The target is a polymerase nucleotidyl transferase domain-containing protein from the Bacteroidota/Chlorobiota group: MISLQEIIEKLNSHKSRLYKDYPIKSLGIFGSFSRSEQNKSSDLDILVDFTGKIGIRFIDLADELEDITGMKVDLVSRNGIKEKYLKSINSDLVFV

The starting binder is a nanobody: QVQLQESGGGLVQAGDSLRLSCTTSGSDFLIIIMGWFRQAPGEEREFGASITLEDNTKYADSVKGRFTISRDNAKNTVYLQMNSLKAEDTAVYYCAAKVIPGNGPPPVERYWGQGTQVTVSS

Computed backbone of the complex, before any changes:
Amino acid sequence: MISLQEIIEKLNSHKSRLYKDYPIKSLGIFGSFSRSEQNKSSDLDILVDFTGKIGIRFIDLADELEDITGMKVDLVSRNGIKEKYLKSINSDLVFV
Amino acid sequence: QVQLQESGGGLVQAGDSLRLSCTTSGSDFLIIIMGWFRQAPGEEREFGASITLEDNTKYADSVKGRFTISRDNAKNTVYLQMNSLKAEDTAVYYCAAKVIPGNGPPPVERYWGQGTQVTVSS
Repeated sequence: MISLQEIIEKLNSHKSRLYKDYPIKSLGIFGSFSRSEQNKSSDLDILVDFTGKIGIRFIDLADELEDITGMKVDLVSRNGIKEKYLKSINSDLVFV
Repeated sequence: QVQLQESGGGLVQAGDSLRLSCTTSGSDFLIIIMGWFRQAPGEEREFGASITLEDNTKYADSVKGRFTISRDNAKNTVYLQMNSLKAEDTAVYYCAAKVIPGNGPPPVERYWGQGTQVTVSS
């Protein structure tokens, strides 16, 4: 089972290119992986914040993150989340 | 606190269509992903389709092109439109959701419905 540290290393090795190709403000890992509670069926939960509109390219970003990490990625945009739910995410959030 | 209720299963003939529905109820949660899984007799539960908060859809290869997942936020309902059904689609279909609770406990939990039987006769 891949570790949180290995996931972070994989993402960091592509970070410059990702930020150039997509209007990303920040990337963070949350959920079971950030708490070391993952099992072999767990998906990788990633919170993304954007500097601008992304449109259909959101799908491309999600696919690219899956290619980089080798895992099924549940990509969630911060823009669609109300404040009270952000509190729950922020407690677990690990920025890349 | 989050409840998922499937409906729309039944007995149909090969080539027919069915639409499954999954209605969510409960309070103070955000659903980030809804999905459909299925389990044929004697097999493990397998992924079918999913839809994210941003309306990204994913499908298993075995159903791609025949099944469509969609969402109606006004009704808190996710649908699975199943076209060109085959005998090998016979299974119990389960709705699943990942949620973030609004009241501060650790987020992201996966919930399952009770399942609905789909039987496709030749």

The site combines an acidic patch (target D43, D45 and D74) with nonpolar surface at F30 and V76. One target helix presents F58, I59, A62, D63 and E66, and another helical stretch presents K84, Y85, S88, I89 and D92. Numbering runs sequentially along each chain and follows no antibody scheme. All structures and binding outcomes here are computed predictions, not measurements.

The first variant carries I32->P in CDR1 and R110->E in CDR3, and it is predicted to bind more weakly than the start. Binder I32 rests against target F30 and V76, while R110 grazes target S41 and D43. The variant cannot be placed reliably, so its contacts are unknown. Proline may distort the loop, and glutamate may be repelled by the acidic patch. The start remains the running best.

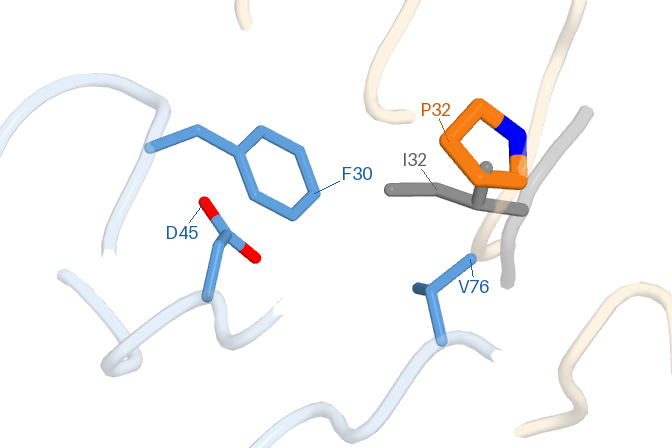
I32->P near target F30, D45 and V76, with the old side chain gray, the new one orange and target residues blue. Throughout, dashed lines are the polar contacts of just the one model drawn; the text goes by what most predictions agree on, which may be fewer bonds.

With N56->Y in CDR2 and V108->Y in CDR3, the next variant outperforms the start in silico. Binder N56 touches only target I59, whereas Y56 also covers F58 and A62 and hydrogen-bonds to D63. Binder Y108 keeps valine's contacts with target F30 and G31, reaches R35 and I89, and hydrogen-bonds to D92. Tyrosine's broad ring and polar tip plausibly suit these nonpolar patches with acidic edges, though neither replacement is tested alone. Both enter the running best.

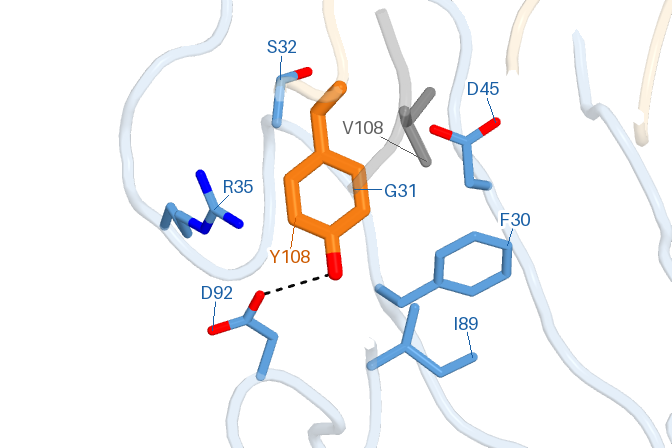
V108->Y among target F30, G31, R35, I89 and D92.

Combining K98->H, P101->A and G102->E in CDR3 makes the nanobody far less likely to bind, by the model. In the running best, K98 forms salt bridges with target D45 and D74, P101 makes a backbone hydrogen bond to target S88, and G102 barely reaches the surface. No dependable complex emerges for the variant. Histidine, shorter and mostly neutral, is probably a poor partner for two aspartates.

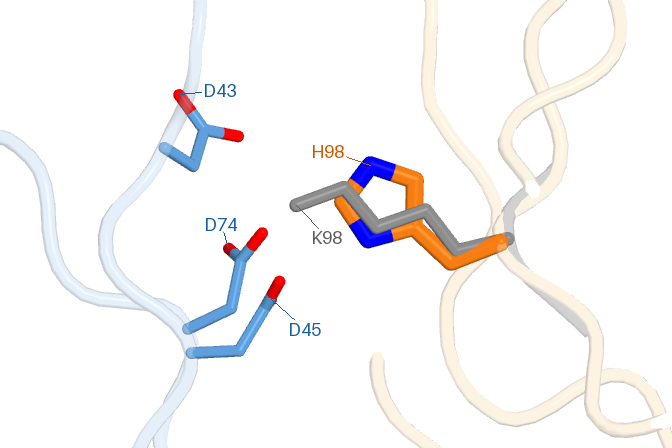
K98->H beside target D43, D45 and D74.

The variant with I32->L, K98->R and G104->S underperforms the running best in silico by a wide margin. These replacements alter the binder's contact with target F30, its salt bridges to D45 and D74, and a faint touch on S88, respectively. The new arrangement is uncertain. Because arginine keeps the positive charge, lysine's shape may matter too, but either companion replacement could be responsible.

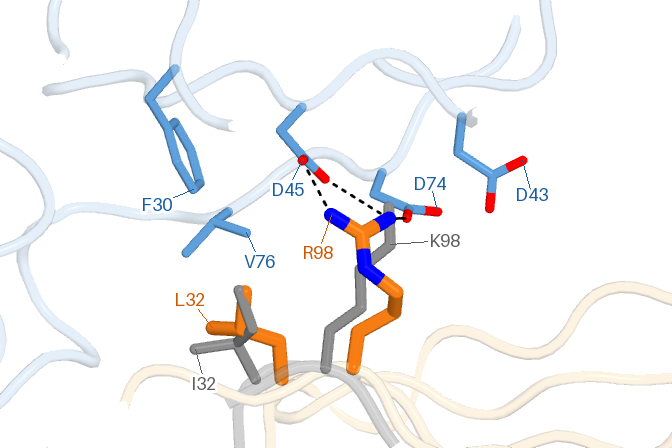
K98->R and I32->L with target F30, D45, D74 and V76.

Next come P101->V, P107->A and R110->Q, which together are predicted to bind more weakly. In the running best, R110 forms a salt bridge with target D43; neutral Q110 finds no lasting partner. Binder V101 loses the backbone hydrogen bond to target S88, and position 107 stays peripheral. Binder P106 also loses its hydrogen bond to target R35, and binder Y108 leaves target R35 and I89 while gaining D45, suggesting that CDR3 settles differently.

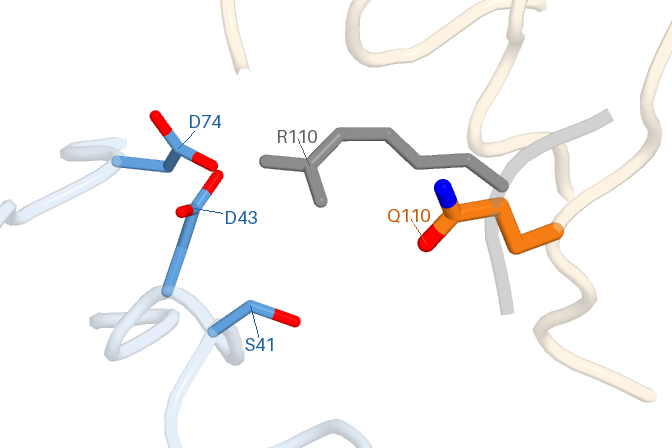
R110->Q near target S41, D43 and D74.

A variant bearing F29->V, I100->F and R110->H is much less likely to bind, by the model. Beforehand, binder F29 only brushes target Y85, I100 fits against target Y85 and I89, and R110 pairs with target D43. Afterwards there is no trustworthy placement to inspect. Phenylalanine may be the wrong shape for isoleucine's niche, and histidine would largely remove the charge at 110.

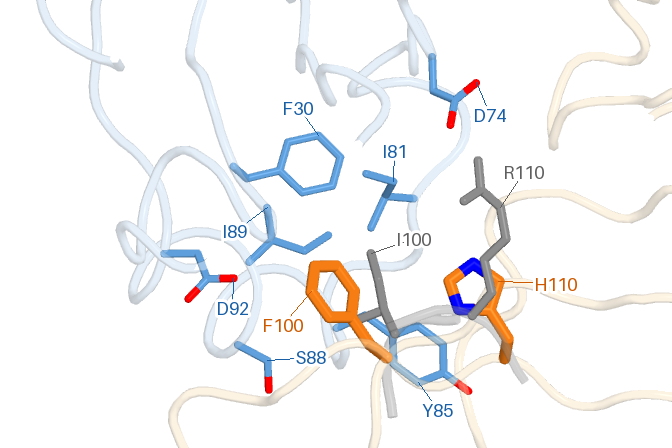
I100->F and R110->H with target D74, I81, Y85 and I89.

The combination I32->W, T52->I and G102->P is predicted to bind more tightly than the running best. Binder I32 touches only target F30 at this stage, while the larger W32 spans F30, D45, D74 and V76. Binder T52 hardly meets the target, but I52 lies against its D74 and V76. Binder P102 turns a glancing contact into packing with target K84 and Y85 and a backbone hydrogen bond to S88. Fuller coverage is a likely explanation, perhaps helped by proline stiffening CDR3. All three replacements are carried forward.

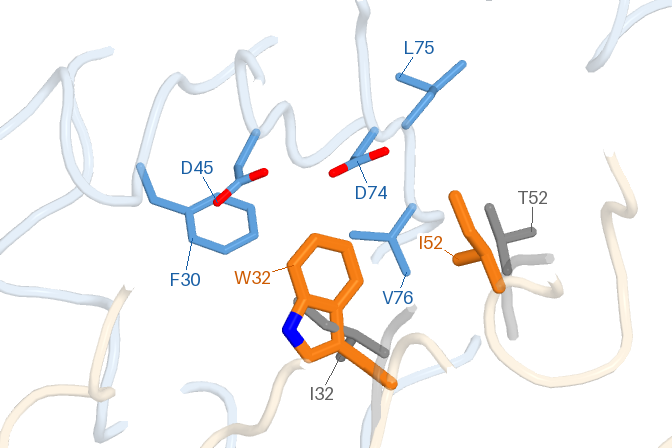
I32->W and T52->I against target F30, D45, D74, L75 and V76.

Adding I100->V, P101->S and R110->N gives a variant that greatly underperforms this new running best in silico. The original residues supply packing against target Y85 and I89, the backbone bond to S88 and the salt bridge to D43. The variant has no well-defined binding position. A smaller nonpolar side chain, a looser loop and a missing charge could each contribute.

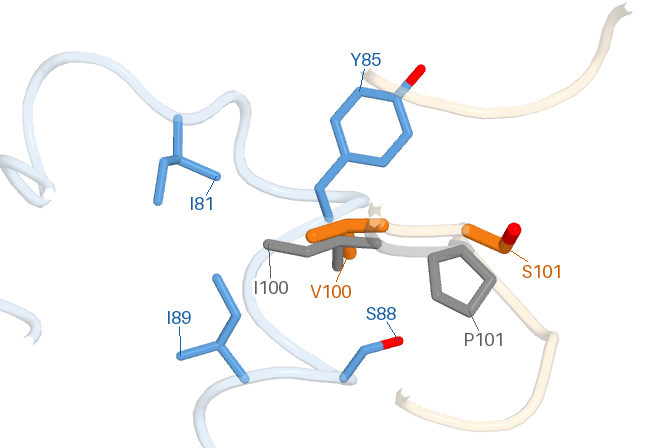
I100->V and P101->S beside target I81, Y85, S88 and I89.

With L30->E, Y56->N, K58->R and P101->Y, the nanobody is predicted to bind far more weakly. Binder L30 lies on target I81 and Y85; E30 gives up I81 while forming a salt bridge to K82 and a hydrogen bond to Y85. Binder N56 loses target I59 and A62 but bonds to the backbone of L75. Binder R58 adds target A62 and D63 to lysine's pairing with E66, and binder Y101 keeps the bond to target S88. Elsewhere, binder W32 comes off target F30 and D45. The new polar contacts apparently do not repay the lost packing.

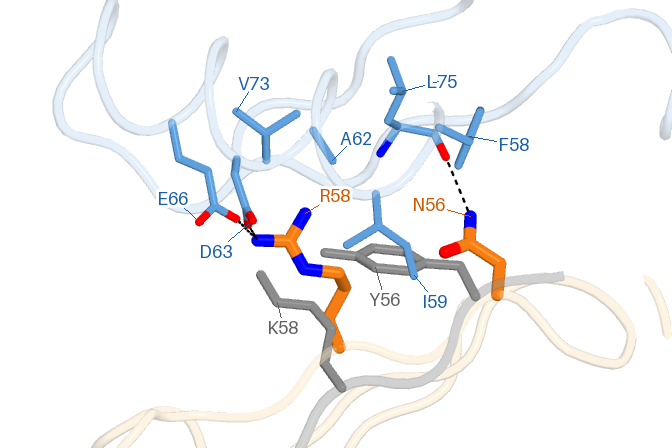
K58->R and Y56->N along target F58, I59, A62, D63 and E66.

The pair L30->I and T57->A leaves the design far less likely to bind, by the model. Binder I30 touches target I81 and Y85 just as leucine does, and position 57 has no stable contact in either form. Nearby, binder I52 trades target D74 for F58, and binder L53 leaves target V76. These modest changes do not explain so large a drop.

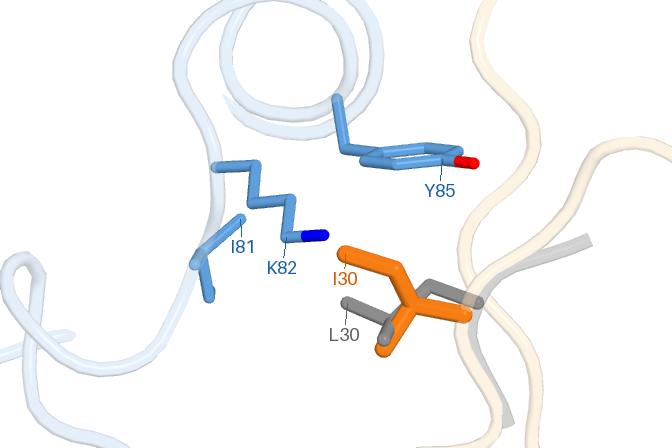
L30->I near target I81, K82 and Y85.

Another variant, with W32->V, P101->G and G104->N, strongly underperforms in silico. Of tryptophan's partners, binder V32 retains only target V76. Binder G101 loses the backbone bond to target S88, and N104 lacks even glycine's faint contact there. The nanobody shifts, making new CDR2 contacts while its D28 loses bonds to target K84 and Y85. A smaller side chain at 32 and a more flexible CDR3 may both unsettle it.

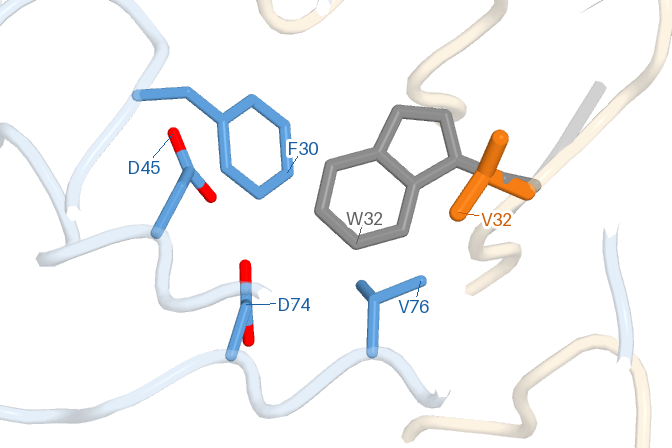
W32->V with target F30, D45, D74 and V76.

Taken together, W32->M, I52->V, L53->I and Y56->N are predicted to make binding much weaker. Binder M32 keeps target F30 and V76 but loses D45 and D74. Binder V52 scarcely reaches the target, I53 keeps target G80 without V76, and N56 keeps target F58 without I59 or A62. Every replaced residue covers less of the site, so the penalty may be cumulative.

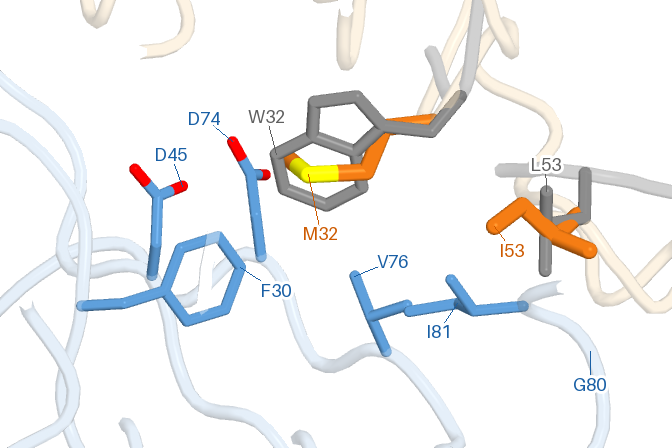
W32->M and L53->I among target F30, D45, D74, V76 and G80.

The variant containing F29->D, L30->V and Y56->I is, by the model, much less likely to bind. Binder F29 is marginal to the interface, but L30 covers target I81 and Y85, and Y56 covers target F58, I59 and A62. No reliable geometry is available for the replacements. Smaller side chains may underfill both patches, and aspartate at 29 might disturb the fold of CDR1.

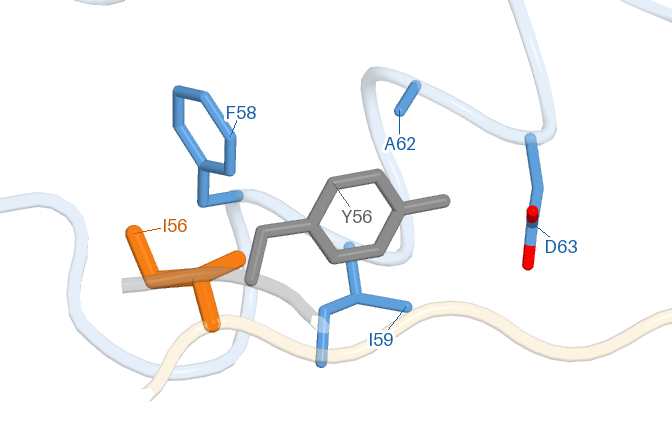
Y56->I beside target F58, I59, A62 and D63.

Introducing L53->I, Y56->N, Y108->P and R110->V yields a variant that underperforms heavily in silico. In the running best, L53 meets target V76 and G80, and Y56 lies along the helix bearing target F58. Binder Y108 contacts target G31, S32, R35 and D92, and binder R110 pairs with target D43. The variant's placement is unresolved, but removing two aromatic rings and a positive charge plausibly weakens several regions at once.

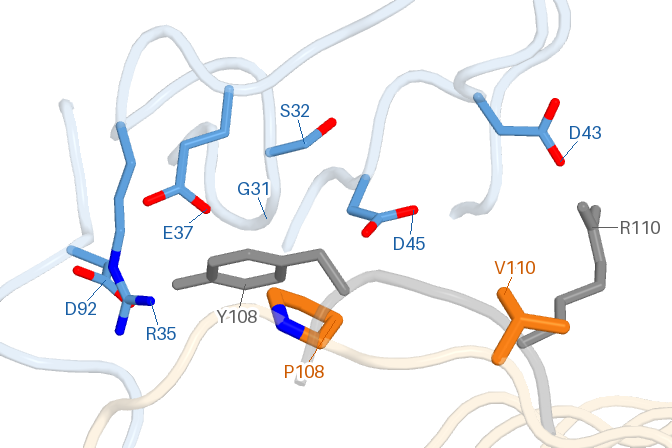
Y108->P and R110->V, overlaid on the earlier design's pose, near target G31, S32, R35, D43 and D92.

Introducing L30->I, L53->I, K58->R and N103->R produces a variant predicted to bind more tightly. Binder K58 pairs only with target E66, whereas R58 bridges D63 and E66, rests on A62 and hydrogen-bonds to the backbone of V73, although it remains near the like-charged K72. Binder I30 keeps target I81 and Y85, I53 keeps only target G80, and R103 loses asparagine's backbone bond to target S88. Elsewhere, binder E54 gains hydrogen bonds to target S77, while binder D28 loses its bonds to target K84 and Y85.

Arginine's branched, charged tip suits neighboring carboxylates and may help here. Yet K58->R, L30->I and L53->I each also appear in losing variants, so none guarantees a gain. All four replacements join the running best.

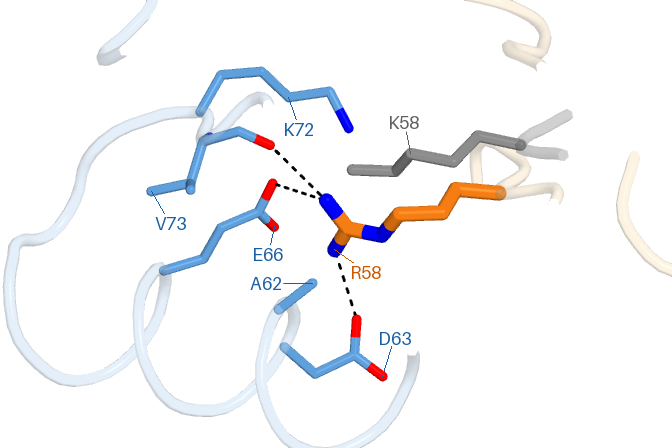
K58->R with target A62, D63, E66, K72 and V73.

With I52->Q, I100->M, P105->Q and Y108->N, the nanobody becomes far less likely to bind, by the model. Binder I52 had settled on target F58, I100 on target Y85 and I89, and P105 on target R35, while Y108 covered a patch including target F30, R35, I89 and D92. The variant finds no convincing position. Exchanging so much nonpolar surface for polar amides probably hurts, and flexible methionine may fit less snugly than isoleucine.

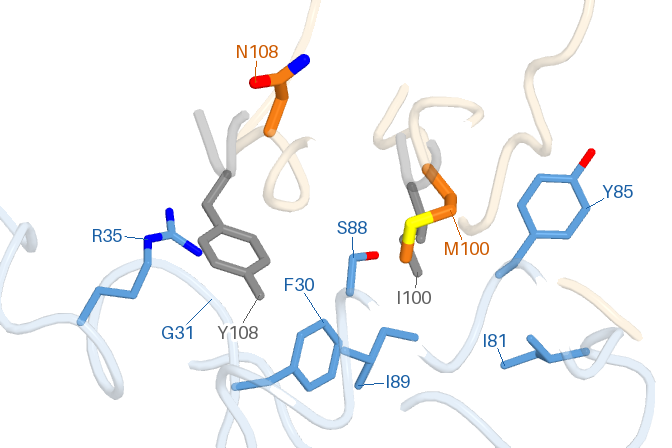
Y108->N and I100->M among target F30, G31, R35, Y85 and I89.

The best design overall carries L30->I, I32->W, T52->I, L53->I, N56->Y, K58->R, G102->P, N103->R and V108->Y. It is predicted to bind far more tightly than the start, with moderate confidence in the modelled interface.

Its sequence is: QVQLQESGGGLVQAGDSLRLSCTTSGSDFIIWIMGWFRQAPGEEREFGASIIIEDYTRYADSVKGRFTISRDNAKNTVYLQMNSLKAEDTAVYYCAAKVIPPRGPPPYERYWGQGTQVTVSS

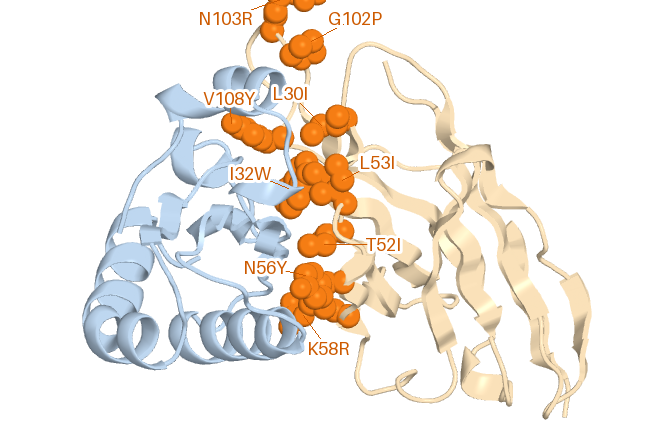
The whole final complex, with the target pale blue, the binder pale orange and side chains that differ from the start as orange spheres.

For this target, the predictions favor large aromatic side chains at three binder positions: W32 over target F30, D45, D74 and V76; Y56 against target F58; and Y108 between target F30, R35 and I89, with a hydrogen bond to D92. They also favor positive charges facing the acidic groups, with binder K98 at target D45 and D74, binder R110 at target D43 and D74, and binder R58 at target D63 and E66.

Around these anchors, the preferred binder has aliphatic residues at 30 and 100 for the surface around target Y85, and at 52 and 53 for target F58 and G80. Its E54 hydrogen-bonds to target S77, and its prolines at 101 and 102 lie by target S88 and Y85.

The predictions disfavor shrinking the aromatics, removing the positive charges, making the nonpolar contacts polar, and replacing binder K98, I100 or P101, even with similar residues. Since every variant changes several positions, these preferences describe combinations, and the contribution of any single residue remains an inference.